User: The target is the methylated-DNA-[protein]-cysteine S-methyltransferase DNA binding domain-containing protein from Terasakiispira papahanaumokuakeensis.

Target sequence: MSPGLARLVEVLALLPPGRLMTYGELARQAALGSPRMSARLLGQLPDRERLPWWRIVNAQRRISEHGAQDEQHQRLAEEGLLPDTRGRYPISAFWP

Starting nanobody, numbered sequentially along the chain: EVQLVESGGGLVQAGGSLRLSCVASGISLSGNILAWYRQPPGNERDWVATIYNEATLYADSVKGRFTVSRDNAKNTLYLQMNSLEPEDTATYYCWDQYTKIWGQGTLVTVSS

Structure prediction before any mutation:
């Protein structure tokens, strides 16, 4: 596992249920060079079933179009997170 | 099947210490994201601490006083609670993110 992926996995694993983080904030906390790097490494997770990738949304506080957006929406709803009519998640949910 | 069983709760005076245990059966805790939550009487459940491998994170209200740990050989999650305050009074639950299973809870009462 690359050092960058290892740092990302640790940050991601500690993000609590019912809380969100942007790709940019994930990159910052994992000492990655860009939000695109965090998005890329989220596609390389060693354990997608256990690691809470679904808690990462874009800078507009919306789910990105990545192919699993319905699953992401459903998992967030199970954690009590629902978007507004424009698809944006509440600012109050963002970690830290 | 899969169960999480908390123990170690009780009555303690302010400033005291308790160690809670959460024993898992039906799954291995190794490699899982595990957490402690607490529910004060008449209130909603609050996050306390999370552990993943050796990495830990704590709520601000317990940081420096509580320590989460695990013993993979005993399949047990621990919460060491020091310098307890009356506002720490709650039912404490362990939680496994993968199975989404909660334990039954163990009551901690901190008296002044």
């Amino acid at each position: 596992m690359s050092p960058g992926l290892a740092r990302l996995v640790e940050v991601l694993a500690l993000l609590p249920p019912g809380r969100l983080m942007t790709y940019g904030e994930l990159a910052r906390q994992a000492a990655l060079g860009s939000p695109r790097m965090s998005a890329r490494l989220l596609g390389q997770l060693p354990d997608r079933e256990r690691l809470p990738w679904w808690r990462i949304v874009n800078a507009q506080r919306r789910i990105s179009e990545h192919g699993a957006q319905d699953e992401q929406h459903q998992r967030l709803a199970e954690e009590g997170l629902l978007p507004d009519t424009r698809g944006r998640y509440p600012i109050s949910a963002f970690w830290p | 099947e899969v169960q999480l069983v908390e123990s170690g709760g009780g009555l303690v005076q302010a400033g005291g210490s308790l160690r809670l245990s959460c024993v898992a059966s039906g799954i291995s805790l190794s490699g899982n994201i595990l957490a402690w939550y607490r529910q004060p009487p008449g209130n909603e459940r609050d996050w306390v601490a999370t552990i993943y491998n050796e990495a830990t994170l704590y709520a601000d209200s317990v940081k420096g006083r509580f320590t989460v740990s695990r013993d993979n050989a005993k399949n047990t999650l621990y919460l060491q609670m020091n310098s307890l305050e009356p506002e720490d009074t709650a039912t404490y639950y362990c939680w496994d993110q993968y199975t989404k299973i909660w334990g039954q809870g163990t009551l901690v009462t901190v008296s002044s």

All structures and binding effects here are computed estimates, untested by experiment.

Binder Tyr98, in CDR3, rests against target Arg50. If the Tyr98Gly mutant were built, would it beat the starting design at binding?

Model: Probably not; it is predicted to fall far short. The model finds no reliable placement for the mutant, so there are no new contacts to read. Glycine removes the side chain that meets Arg50 and makes the loop more flexible, and either could be responsible. The starting design remains the baseline.

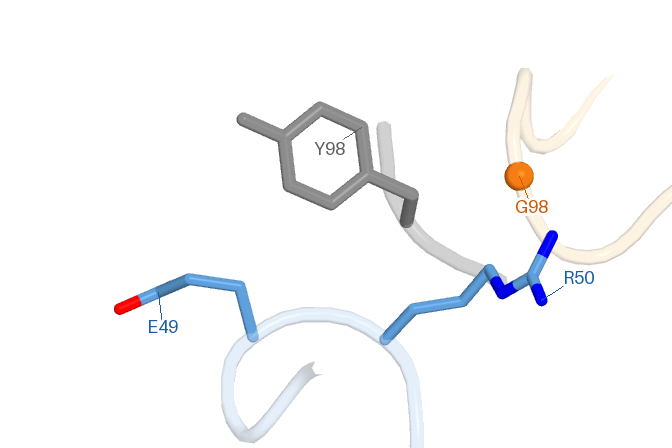
Tyr98Gly beside target Glu49 and Arg50, with the old side chain in gray, the new residue in orange and target residues in blue. Each close-up shows one of several predicted models, with close polar atoms joined by dashes; the text counts only contacts that most of the models share.

User: In the binder's CDR2, Thr56 grazes target Leu14, while Leu57 packs against target Leu14 and Trp95. What is your best estimate: does Thr56Ala/Leu57Ala strengthen, weaken or preserve binding?

Model: It strengthens binding, by this estimate, and becomes the baseline. Both alanines only brush Leu14, with Ala57 also brushing target Trp95, and binder Tyr52 gains contact with target Glu10. Less bulk may let CDR2 settle better against the target helix, though neither edit can be credited alone.

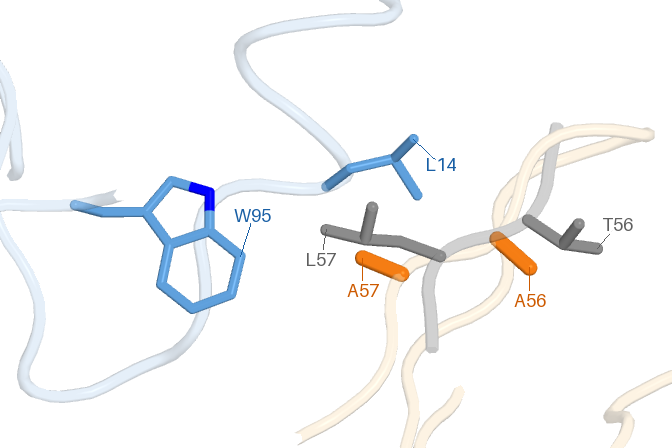
Thr56Ala/Leu57Ala beside target Leu14 and Trp95.

User: Binder Leu34, in CDR1, has no steady contact with the target. Is Leu34Asn worse at binding than the baseline?

Model: Yes, it is predicted to be worse, so the baseline stays. Asn34 makes no lasting contact either, but the binder's own Trp95 loses its packing against target Pro17. Replacing a hydrophobic side chain with a polar one may disturb how nearby binder residues are held.

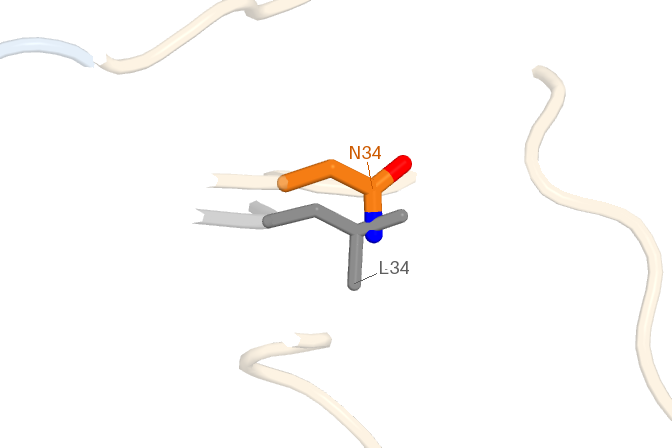
Leu34Asn, with no target residue close enough to be drawn.

User: Binder Tyr98 now lies against target Glu49 and Arg50. In the model, does Tyr98Gln tighten or loosen the complex?

Model: Neither; modelled binding is about the same, and the edit is not kept. Gln98 still packs against Arg50 but gives up Glu49. This suggests that a polar side chain can stand in for the aromatic ring.

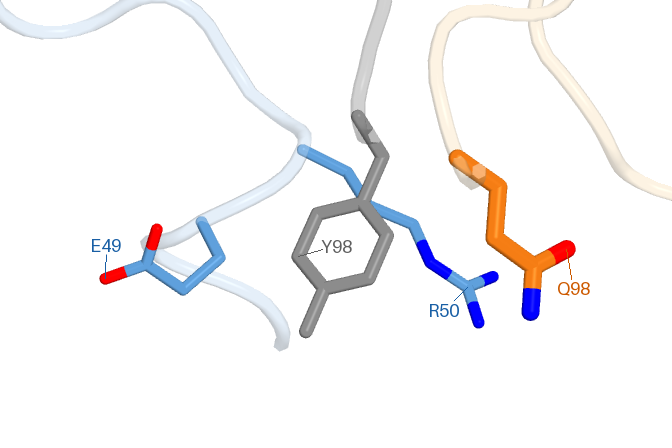
Tyr98Gln beside target Glu49 and Arg50.

User: Tyr98Leu replaces that same binder tyrosine next to target Glu49 and Arg50. Would this mutant bind better than the baseline?

Model: Probably not; it is expected to fall short, and the baseline stands. Leu98 keeps only the Arg50 contact, just as glutamine does, so the contacts don't explain the difference. A purely hydrophobic side chain may be a poor match for this charged loop.

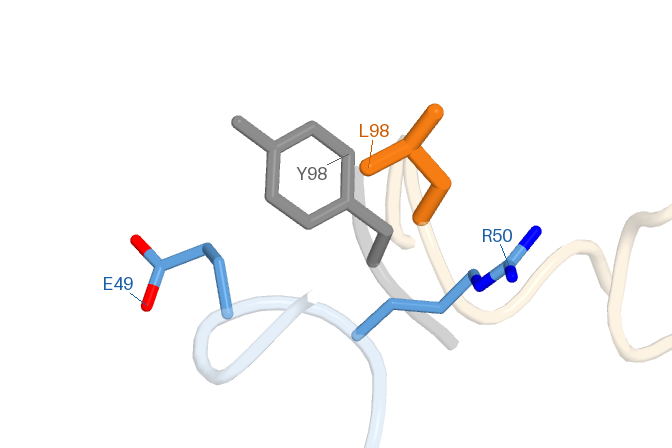
Tyr98Leu beside target Glu49 and Arg50.

User: Binder Tyr58, in CDR2, only skims target Trp95. Do you estimate that Tyr58Trp strengthens, weakens or preserves binding?

Model: It preserves binding, by this estimate, and is not carried forward. Trp58 makes the same glancing contact, so the larger ring seems to find nothing more to hold at this edge of the interface.

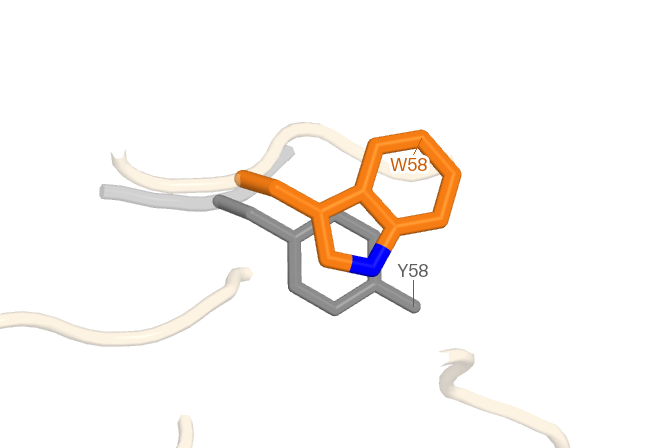
Tyr58Trp, with no target residue near enough to appear.

User: Binder Gln97, in CDR3, hydrogen-bonds to target Arg55 and to the backbone of target Arg50. Is Gln97Glu a worse binder than the baseline?

Model: No, it is predicted to be far better, and it becomes the baseline. In place of those hydrogen bonds, Glu97 forms a salt bridge with Arg55. It also sits near the like charge of target Glu79, and binder Tyr52 loses its packing against target Glu10. Glutamate adds negative charge with almost the same shape as glutamine, so attraction to the nearby arginines probably outweighs those costs.

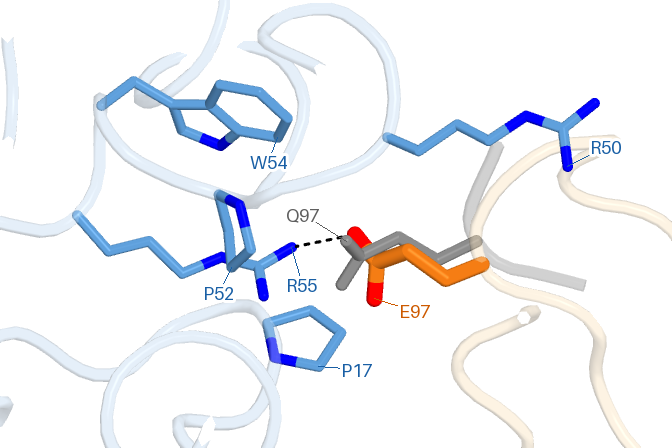
Gln97Glu among target Pro17, Arg50, Pro52, Trp54 and Arg55.

User: In this baseline, binder Tyr98 leans on target Arg50. Does Tyr98Asp tighten or loosen the modelled complex?

Model: It tightens the modelled complex and joins the baseline. Asp98 packs against Arg50 and forms a salt bridge with it. Elsewhere, binder Ile33, Trp47 and Tyr52 gain contact with target Arg50, Pro17 and Glu10, respectively. Binder Asn32 loses its hydrogen bond to Arg50, binder Trp95 leaves Pro17, and binder Glu97 loses its bridge to target Arg55. A small polar residue seems to suit Arg50, but with so much shifting, the gain can't be assigned to the new salt bridge alone.

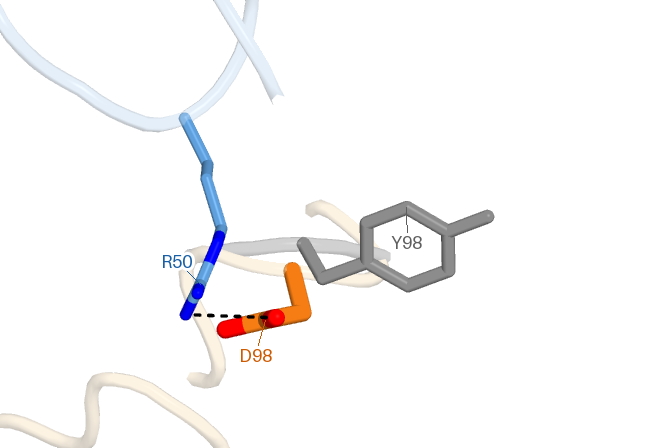
Tyr98Asp beside target Arg50, with the old binder laid onto the new pose.

User: Neither Ser28 nor Leu34 in the binder's CDR1 touches the target consistently. Assuming Ser28Thr/Leu34Asn were built, would it beat the baseline?

Model: Probably not; they are predicted to be about even, and the pair is not adopted. Neither new residue engages the target steadily. The pair alone can't show whether both edits are neutral or one offsets the other.

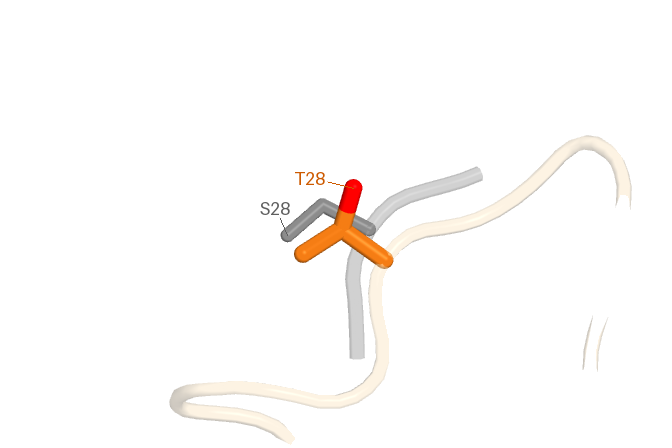
The Ser28Thr edit, with no target residue close enough to be drawn.

User: What about Ser28Thr alone, at that binder serine with no steady target contact? Does it strengthen, weaken or preserve binding?

Model: It preserves binding, by this estimate, leaving the baseline as it is. Thr28 also stays out of the interface, where its extra methyl group presumably matters little.

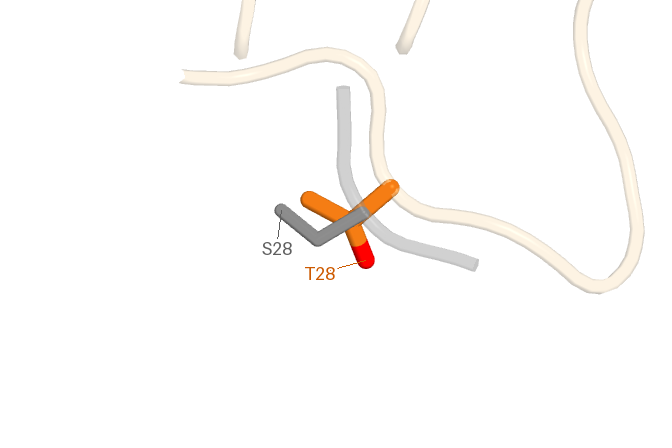
Ser28Thr, with no target residue near enough to appear.

User: And Leu34Asn alone, with binder Leu34 still making no steady target contact? Is it worse than the present baseline?

Model: No, their predicted binding is comparable, and leucine stays. Asn34 again forms no stable contact. The packing of binder Trp95 against target Pro17, which this edit disrupts in the earlier design, is already absent here, which may explain why the penalty disappears. An edit's effect can depend on the rest of the design.

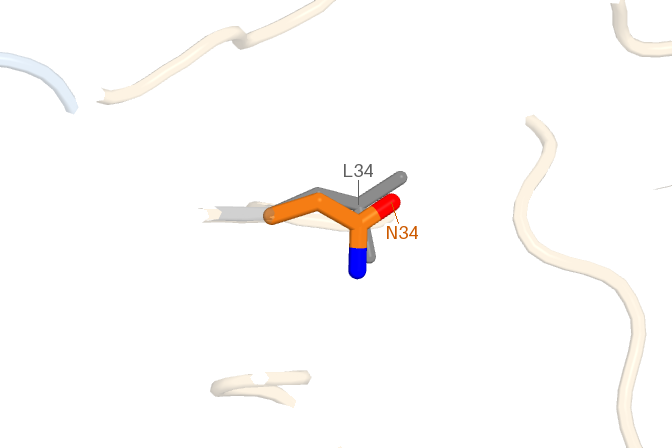
Leu34Asn, with no target residue within drawing range.

User: Binder Asn32 brushes target Arg50, and binder Lys100 hydrogen-bonds to the backbone of target Glu49. In the model, does Asn32Gln/Lys100Glu tighten or loosen the complex?

Model: It greatly loosens the modelled complex and is dropped. No dependable binding arrangement emerges. Glutamate's side chain can't donate lysine's hydrogen bond and might repel Glu49, but the longer Gln32 could also interfere, and the two effects can't be separated.

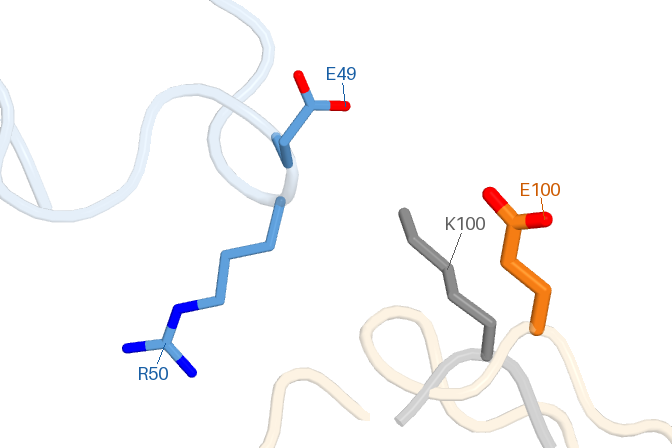
The Lys100Glu edit beside target Glu49 and Arg50.

User: Binder Ile33 sits against target Ala13 and Arg50, and binder Tyr52 covers target Val9, Glu10 and Ala13. Would Ile33Leu/Tyr52Phe outdo the baseline at binding?

Model: Probably not; it is predicted to fall far short, so the baseline holds. The model can't place this mutant with any confidence. Both edits look conservative, yet moving a branch at binder position 33 or removing the hydroxyl at 52 may spoil a close fit against the helix.

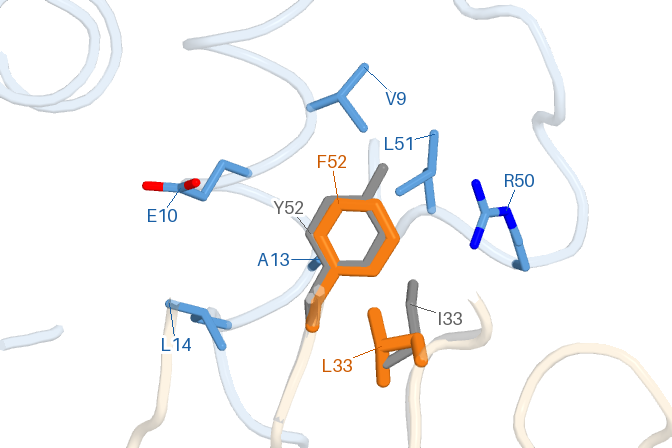
Ile33Leu/Tyr52Phe laid onto the earlier design's pose, near target Val9, Glu10, Ala13 and Arg50.

User: Binder Tyr52 has those same helix contacts, and binder Glu97 now packs against target Arg50. What is your estimate for Tyr52Phe/Glu97Asp: stronger, weaker or preserved binding?

Model: Weaker, by this estimate, and neither edit is kept. Phe52 retains target Val9, Glu10 and Ala13, while Asp97 hardly reaches Arg50. Binder Trp47 loses target Pro17, and binder Lys100 loses its hydrogen bond to the target Glu49 backbone. The shorter acid is a plausible cause, although the missing hydroxyl may contribute too.

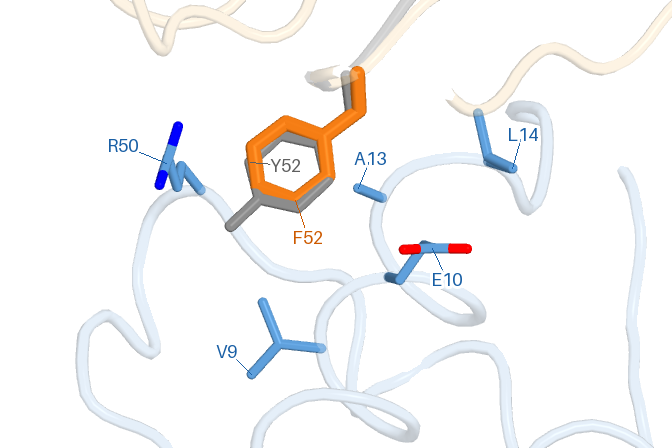
The Tyr52Phe edit near target Val9, Glu10, Ala13, Leu14 and Arg50.

User: Binder Asp98 both packs against target Arg50 and forms a salt bridge with it. Does Asp98Asn bind worse than the baseline?

Model: No, they are predicted to be comparable, and aspartate stays. Asn98 has no salt bridge and only grazes Arg50, so the charge appears dispensable. Taken together, the mutants at this position suggest that polarity matters more than the ion pair itself.

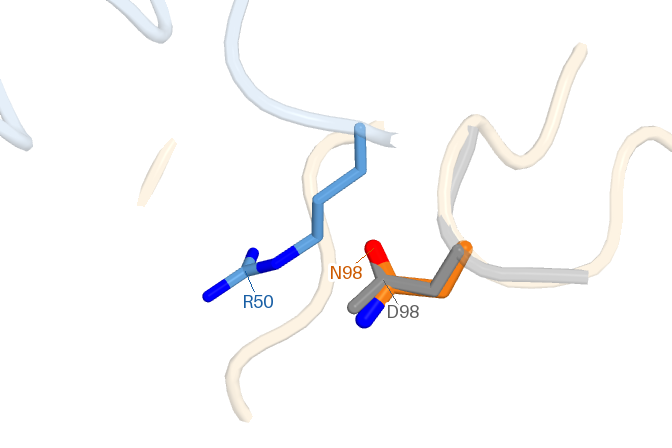
Asp98Asn beside target Arg50.

User: Binder Ala55, in CDR2, rests on target Glu10. Does Ala55Ile tighten or loosen the computed complex?

Model: It loosens the computed complex by a large margin, so alanine stays. Ile55 keeps Glu10 and adds packing against target Leu14, so the contacts alone don't explain the loss. A bulky, beta-branched side chain may strain the CDR2 turn or crowd the helix.

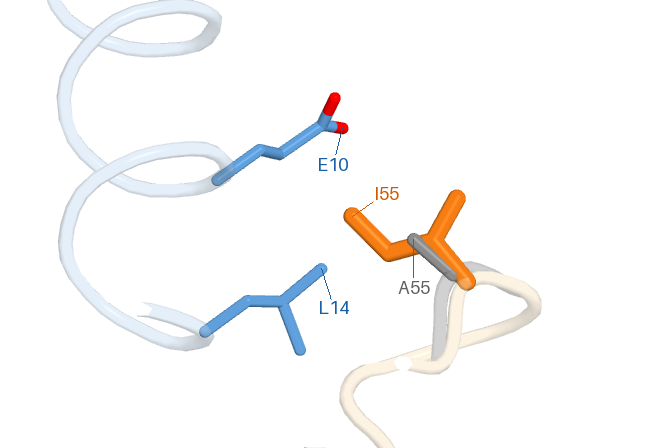
Ala55Ile beside target Glu10 and Leu14.

User: Binder Thr50, in CDR2, lies against target Leu14, and binder Lys100 hydrogen-bonds to the target Glu49 backbone. If Thr50Tyr/Lys100His were built, would it beat the baseline?

Model: Probably not; it is expected to fall far short and is not kept. There is no trustworthy bound structure to inspect. Tyrosine may be too large for the space beside Leu14, and histidine may not reach Glu49, but neither edit is examined alone.

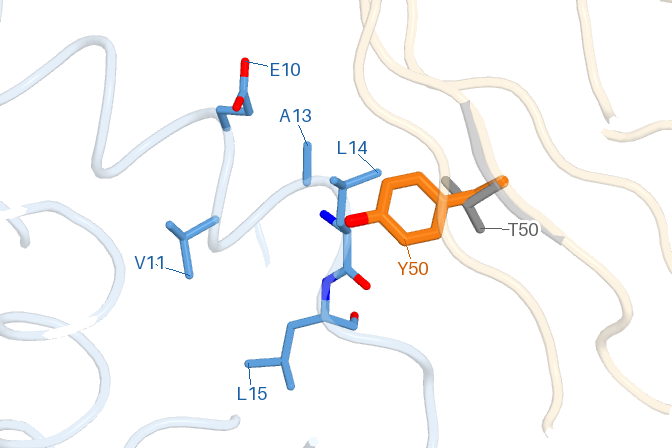
The Thr50Tyr edit, with the mutant laid onto the earlier design's pose, near target Glu10, Ala13 and Leu14.

User: Which design is best overall?

Model: The baseline carrying Thr56Ala/Leu57Ala/Gln97Glu/Tyr98Asp. It is predicted to bind far better than the starting nanobody, and its interface is modelled with confidence.

Final sequence: EVQLVESGGGLVQAGGSLRLSCVASGISLSGNILAWYRQPPGNERDWVATIYNEAAAYADSVKGRFTVSRDNAKNTLYLQMNSLEPEDTATYYCWDEDTKIWGQGTLVTVSS

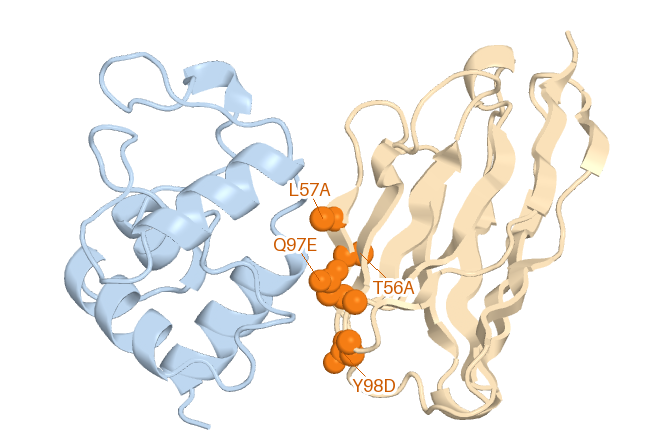
The whole final complex, with the target in pale blue, the binder in pale orange and the side chains that differ from the start as orange spheres.

User: What does this target want from a binder?

Model: Along the target helix from Val9 to Leu14, the predictions favor close packing with little added bulk. Binder Ile33 and Tyr52 cover target Ala13, with the tyrosine extending over Val9 and Glu10. Small residues complete the fit, with binder Ala55 on target Glu10, and binder Thr50 and Ala57 on target Leu14. Nearby, the aromatic Trp47 of the binder's framework covers target Pro16, Pro17 and Trp95.

Around target Arg50, the predictions favor polar and acidic CDR3 residues: glutamate at binder position 97, which brings the largest predicted gain, and aspartate or asparagine at 98. The backbone of binder Gly31 hydrogen-bonds to Arg50, and the long side chain of binder Lys100 reaches the target Glu49 backbone.

On the binder, the predictions argue against glycine or leucine at 98 and isoleucine at 55. They also favor leaving Asn32, Ile33, Thr50, Tyr52 and Lys100 alone and not shortening Glu97, though that evidence comes only from paired edits.